Scientist: The target is a DUF4168 domain-containing protein from a Saprospiraceae bacterium. Where does our 63-residue minibinder sit on it?

Target: MKKTILLFVFGLLAIGSFAQHSSLEDQAAQATAELTERYQLNAEQATKMLYIQQTRLHNIASVAELEASDPQTYIKKMKSIQSGMETSVQMLLDEEQVKVFYNELIKRRQRQADLARKMQDEGATPQQIELALVNME

Starting binder: DDDDLDDEELIPLFAREARKLKREGRENGPSDFLRFALELLARNGADDLINVVYPLYFIAFVD

The two are predicted to dock like this:
């Protein structure tokens, strides 16, 4: 009876750790599946895209606490994470695929400009706007 | 500090060098890329950008 209870507690802890890792891996896999369809990636490209998305999500998680404690550093690091991800994707893609990438980049820039304009009209500070922009999808 | 490149200036330089060395196809291209990138990070105090350099290395030089 005591051995069974101990195994259950250890199993519960292991399940917790496993679920946390699976959540990041699941998010990376989902992002990769969406981008595979969007860019029509082949198998080699999809494998590299998974690495790009895993790296992005890991880097975001590593700076998450800075949003409250040091928002200026958070903004800088989030911009670098996004720029690095975009650069890696552009290098991965062939000439036809990169046309889709540029169209998506333009759409994202337009969404950023719209968000910034709305927040400025609502009286948001520059830092509030920058935080919203780096947290935008 | 005033002459240091920021992240938005550094990231394209890493990508351009990776593309160049991949195109040239020399045996020492991958190690030359890492030497270039590490020297540039050190000059600009930008060590956290190693997290950009490694994905570019992987995409450019690893099958």
């Amino acid at each position: 009876m005591k051995k069974t209870i101990l195994l259950f507690v250890f199993g519960l802890l292991a399940i917790g750790s496993f679920a946390q890792h699976s959540s990041l891996e699941d998010q990376a896999a989902q992002a990769t599946a969406e981008l595979t369809e969007r860019y029509q990636l082949n198998a080699e490209q999809a494998t590299k895209m998974l690495y790009i998305q895993q790296t992005r999500l890991h880097n975001i998680a590593s700076v998450a606490e800075l949003e409250a404690s040091d928002p200026q550093t958070y903004i800088k690091k989030m911009k670098s994470i996004q720029s690095g991800m975009e650069t890696s994707v552009q290098m991965l893609l062939d000439e036809e695929q990169v046309k889709v990438f540029y169209n998506e980049l333009i759409k994202r820039r337009q969404r950023q400009a719209d968000l910034a304009r709305k927040m400025q009209d609502e009286g948001a500070t520059p830092q509030q706007i920058e935080l919203a922009l780096v947290n935008m999808e | 500090d005033d002459d240091d490149l920021d992240d938005e200036e550094l990231i394209p330089l890493f990508a351009r060098e990776a593309r160049k060395l991949k195109r040239e196809g020399r045996e020492n291209g991958p190690s030359d890329f890492l030497r270039f990138a590490l020297e540039l990070l050190a000059r600009n105090g930008a060590d956290d950008l190693i997290n950009v350099v490694y994905p570019l290395y992987f995409i450019a030089f690893v099958d």

Colleague: On a helical surface that includes target Y51, I52, M91 and L92. All structures and binding effects here are computed, not measured. Each design is made from the best so far, the template.

Scientist: In binder helix 3, P55 rests against target Y51 and T55. How does binding shift, if at all, with P55V?

Colleague: Predicted binding shifts upward, making this the template. Valine also reaches target I52, though binder N51 leaves target N59. It probably suits the helix better than proline, which cannot donate a backbone hydrogen bond.

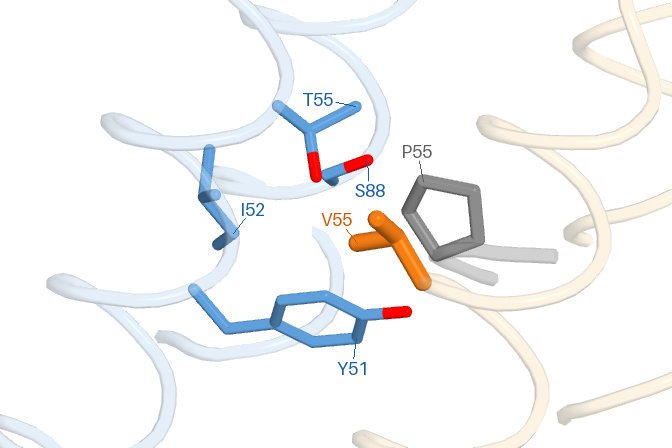
P55V beside target Y51, I52, T55 and S88, with the old side chain gray, the new orange and target residues blue. Here and below, any dashes link polar atoms that lie close in one sampled model; the description keeps to bonds found in a majority of the models.

Scientist: Binder A60 grazes target M91, and loop residue D63 lies near the like-charged target E44. Does A60G+D63E bind better or worse?

Colleague: Far worse, by prediction. The contacts stay similar. Glycine may loosen helix 3 while glutamate preserves the repulsion, but their effects can't be separated.

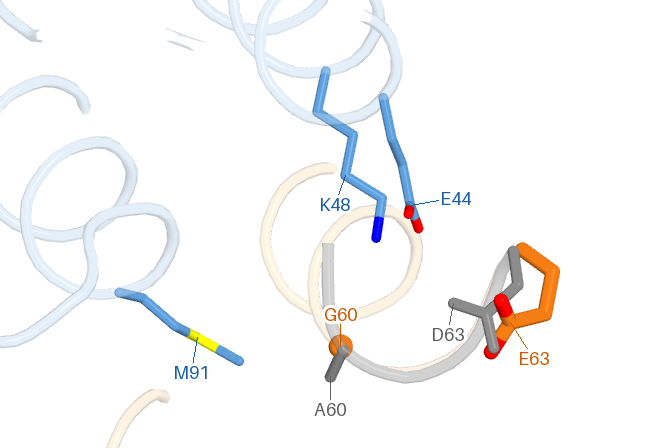
A60G+D63E with target E44, K48 and M91.

Scientist: Y54, in binder helix 3, only brushes target Y51. Does Y54R improve complementarity?

Colleague: No, modelled binding is about the same, so the template stays. Arginine is equally peripheral, which may explain the tolerance.

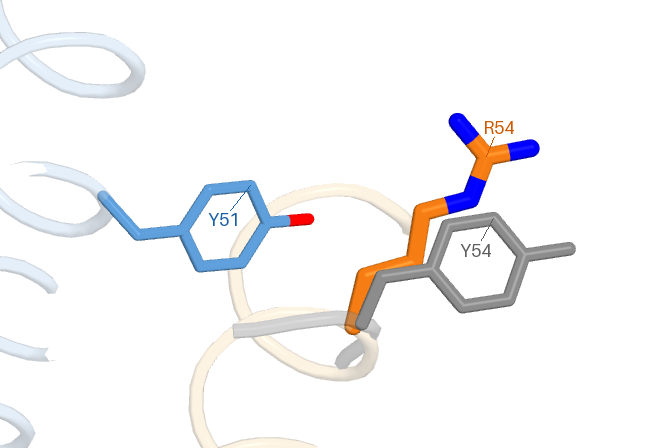
Y54R beside target Y51.

Scientist: Binder I59 nestles among target I52, S88, M91 and L92, and its backbone hydrogen-bonds to target K48. Is I59V deleterious?

Colleague: Yes, it is predicted to be. Valine keeps the other contacts but loses S88. One carbon smaller, it probably underfills this largely hydrophobic spot.

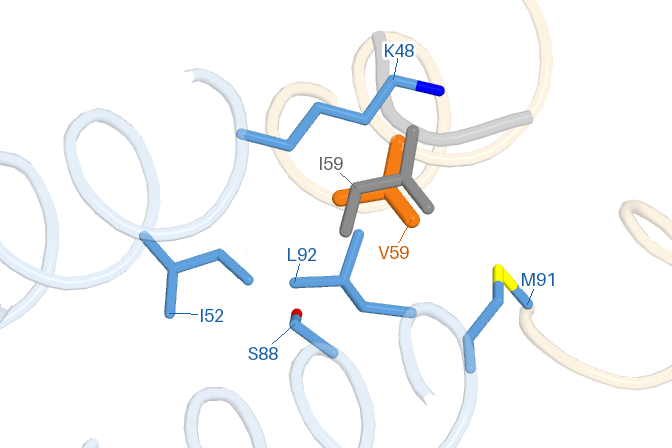
I59V among target K48, I52, S88, M91 and L92.

Scientist: In binder helix 1, A15 skims target T87 and M91, while R19 leans on M91. Does A15V+R19I bind more tightly than the template?

Colleague: No, predicted binding is far weaker. No reliable pose emerges, so contacts can't explain it. Either branched side chain might disturb the local fit.

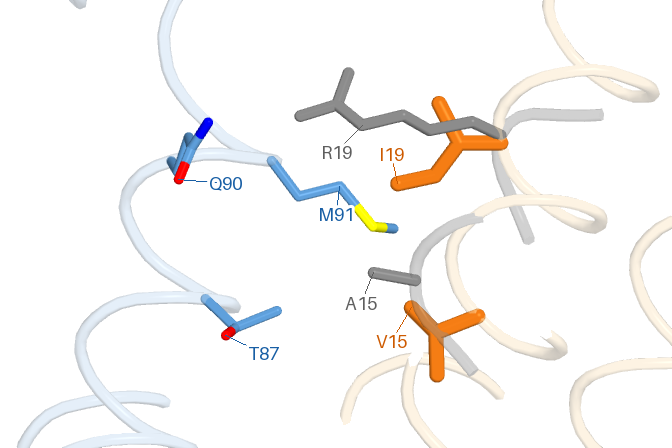
A15V+R19I overlaid on the template's pose, near target T87, Q90 and M91.

Scientist: Should I prioritize A15I+I59P? It changes that same alanine and the isoleucine lodged by target I52 and L92.

Colleague: No, expected binding falls sharply, and the binder can't be placed with confidence. Proline may distort helix 3, and isoleucine may crowd position 15.

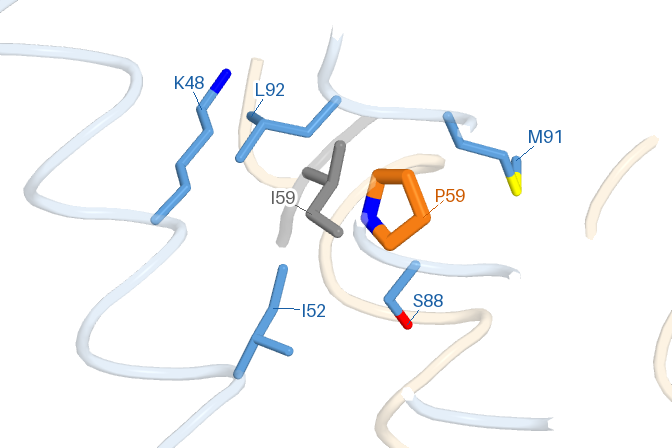
The I59P swap with target K48, I52, S88, M91 and L92.

Scientist: Binder F58 lies against target K48 and Y51, and D63 remains near target E44. Which way, if any, does F58Q+D63Q shift binding?

Colleague: Downward, in the predictions. Q58 retains only Y51, and Q63 has no lasting contact. Losing the aromatic ring may outweigh any relief from charge repulsion, though neither swap is isolated.

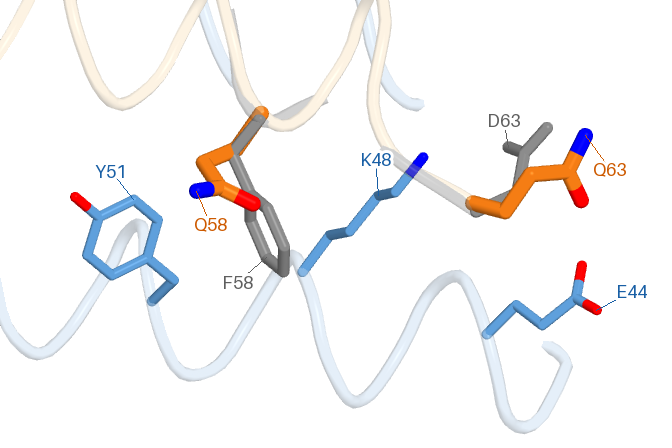
F58Q+D63Q with target E44, K48 and Y51.

Scientist: I'm deciding whether to order V52N+I59G. Binder V52 covers target G84, and I59 fills the hydrophobic spot. Is it better or worse?

Colleague: Much worse in computed binding, with no dependable pose. Both swaps remove nonpolar surface from helix 3, a plausible cause.

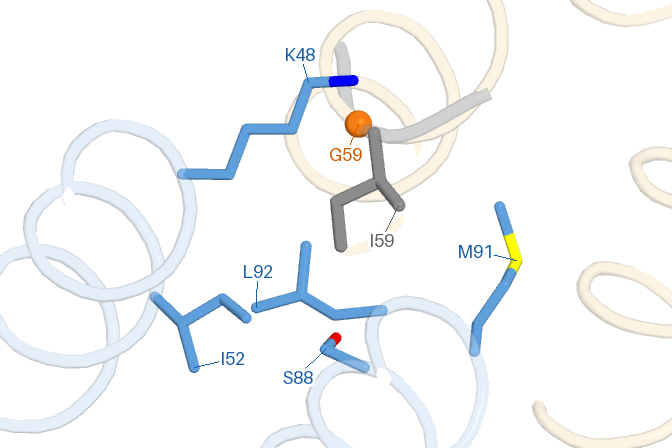
The I59G swap overlaid on the template's pose, among target K48, I52, S88, M91 and L92.

Scientist: Does F58W, enlarging the ring that meets target K48 and Y51, improve complementarity?

Colleague: No, modelled binding worsens greatly. Tryptophan touches the same residues, so the contacts don't explain why. Its shape may fit less well.

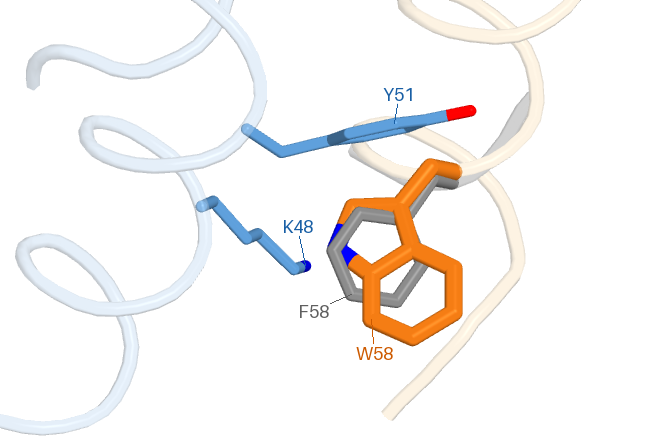
F58W against target K48 and Y51.

Scientist: A15I+F58K replaces that ring and the alanine near target T87 and M91. Is it deleterious?

Colleague: Yes, severely, by prediction, and the pose becomes uncertain. Lysine might repel target K48, but this design also adds bulk at binder position 15.

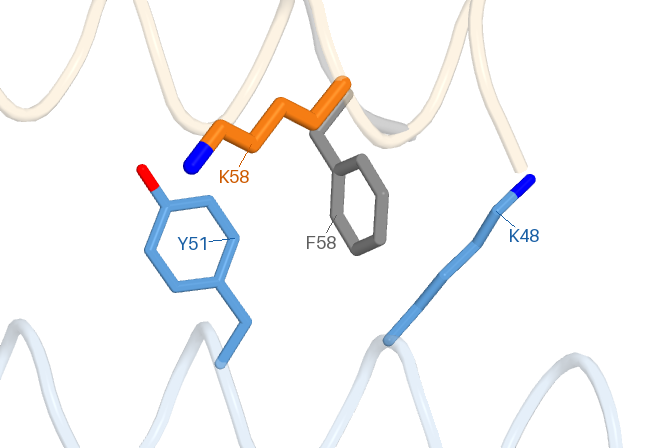
The F58K swap overlaid on the template's pose, beside target K48 and Y51.

Scientist: Binder R19 contacts target M91, and L56, in helix 3, contacts target S88 and M91. Does R19Q+L56F bind more tightly?

Colleague: Yes, it is predicted to, and it becomes the template. F56 adds target T87, while Q19 only grazes M91. Binder A15 now presses on M91 and A18 no longer does. The broader ring may cover this helix better, though either swap could contribute.

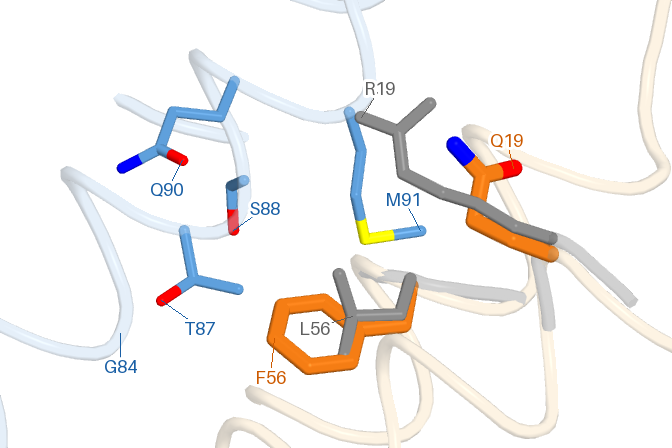
R19Q+L56F with target G84, T87, S88, Q90 and M91.

Scientist: L49, in binder helix 3, hardly reaches target S80. Should I prioritize L49F?

Colleague: No, expected binding falls. The ring meets target N59, S80 and I81, but binder D7 loses its hydrogen bond to S80. The added packing may not repay that loss.

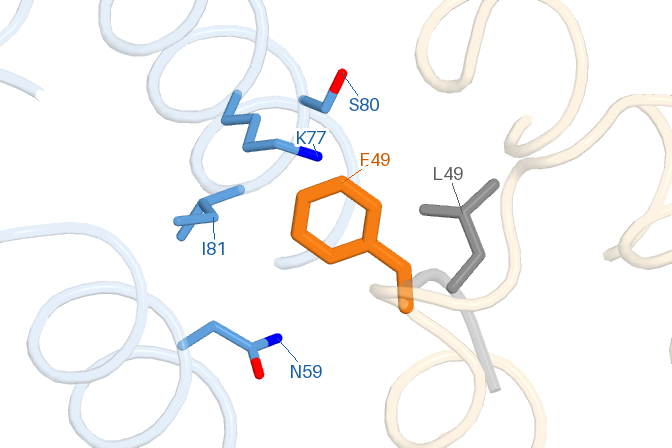
L49F among target N59, K77, S80 and I81.

Scientist: Binder Q19 sits at the edge of target M91. Does Q19I shift binding?

Colleague: Predicted binding hardly shifts, so the template keeps glutamine. Isoleucine makes equally light contact, suggesting hydrophobicity offers little here.

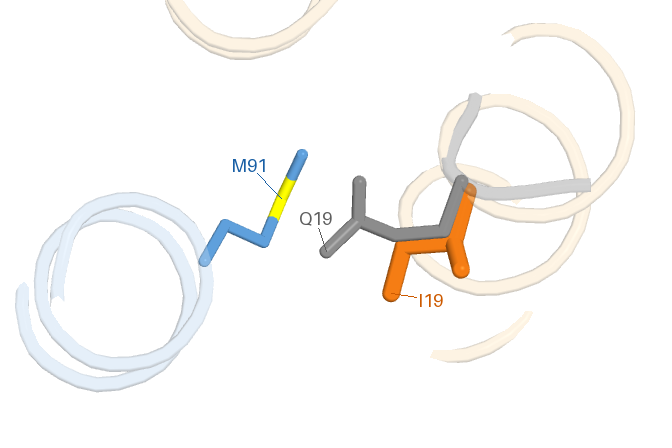
Q19I beside target M91.

Scientist: Is I59Y better or worse, replacing the isoleucine among target I52, S88, M91 and L92?

Colleague: Far worse in computed binding, without a trustworthy pose. Tyrosine is probably too bulky. Since valine also loses ground, the space seems closely matched to isoleucine.

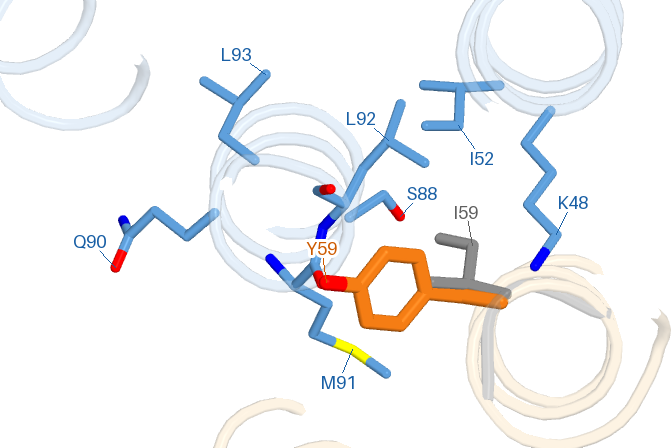
I59Y overlaid on the template's pose, with nearby target residues including K48, I52, S88, M91 and L92.

Scientist: Binder V55 now rests on target Y51 and T55. Does the reversal V55P improve complementarity?

Colleague: No, modelled binding worsens. Proline keeps both contacts, and binder V52 and Y54 gain packing with target I81 and Y51, respectively. Binder N51's hydrogen bond to target N59 becomes a backbone one. Valine's advantage may therefore lie in helix geometry more than in extra contacts.

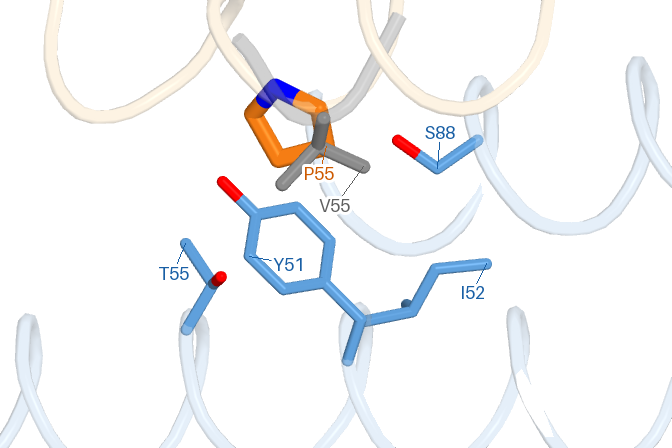
V55P with target Y51, I52, T55 and S88.

Scientist: Binder A15 is tucked against target M91. Is A15V alone deleterious?

Colleague: Yes, strongly so in the predictions. Valine adds target T87, but binder I11 loses target G84, as if the extra bulk wedges helix 1 away. Crowding could also explain the earlier designs that enlarge A15.

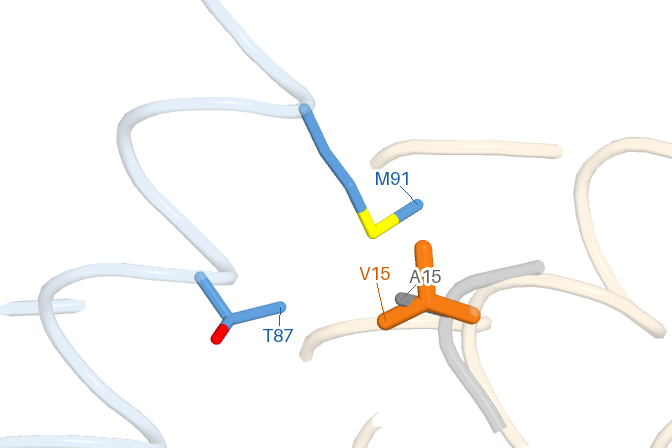
A15V beside target T87 and M91.

Scientist: Neither E8 in binder helix 1 nor S31 in helix 2 touches the target consistently. Should I prioritize E8L+S31E?

Colleague: Yes, expected binding rises, and both swaps join the template. L8 brushes target K79, S80 and S83, while E31 has no persistent contact. Leucine may add a little nonpolar cover, but such light contacts don't settle the cause or which swap matters.

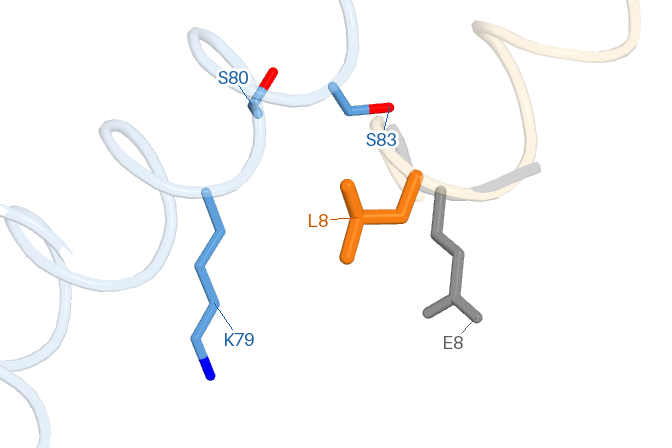
The E8L swap near target K79, S80 and S83.

Scientist: Which design is best overall?

Colleague: That one, carrying E8L+R19Q+S31E+P55V+L56F. It is predicted to bind far better than the start, with a confidently modelled interface.

Final binder: DDDDLDDLELIPLFAREAQKLKREGRENGPEDFLRFALELLARNGADDLINVVYVFYFIAFVD

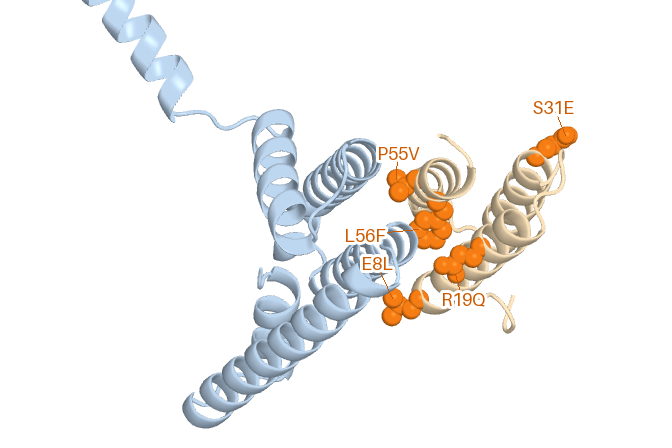
The final complex, with the target pale blue, the binder pale orange and side chains changed from the start as orange spheres.

Scientist: What does this target want from a binder?

Colleague: The predictions favor a closely fitted hydrophobic face on binder helix 3: valine at 55 against target Y51 and T55, phenylalanine at 58 against target K48 and Y51, and isoleucine at 59 among target I52, S88, M91 and L92. Phenylalanine at 56 spans target T87, S88 and M91, though its support comes only alongside R19Q. Likewise, E8L and S31E are supported only as a pair.

On binder helix 1, they favor a small alanine at 15, with I11 lying along target S83, G84 and T87, while position 19 accepts glutamine or isoleucine. Polar links surround this core: binder D7 and N51 hydrogen-bond to target S80 and N59, respectively, binder D48 forms a salt bridge with target K77, and the backbones of binder I59 and V62 hold target K48.

They argue against proline at binder position 55, extra bulk at 15, 49 or 58, and resizing 59. Designs that put glycine in helix 3 or a polar residue at 58 also fare poorly, though always with a second swap. Touching more of the target is not enough, since side chain size and helix shape appear to matter more.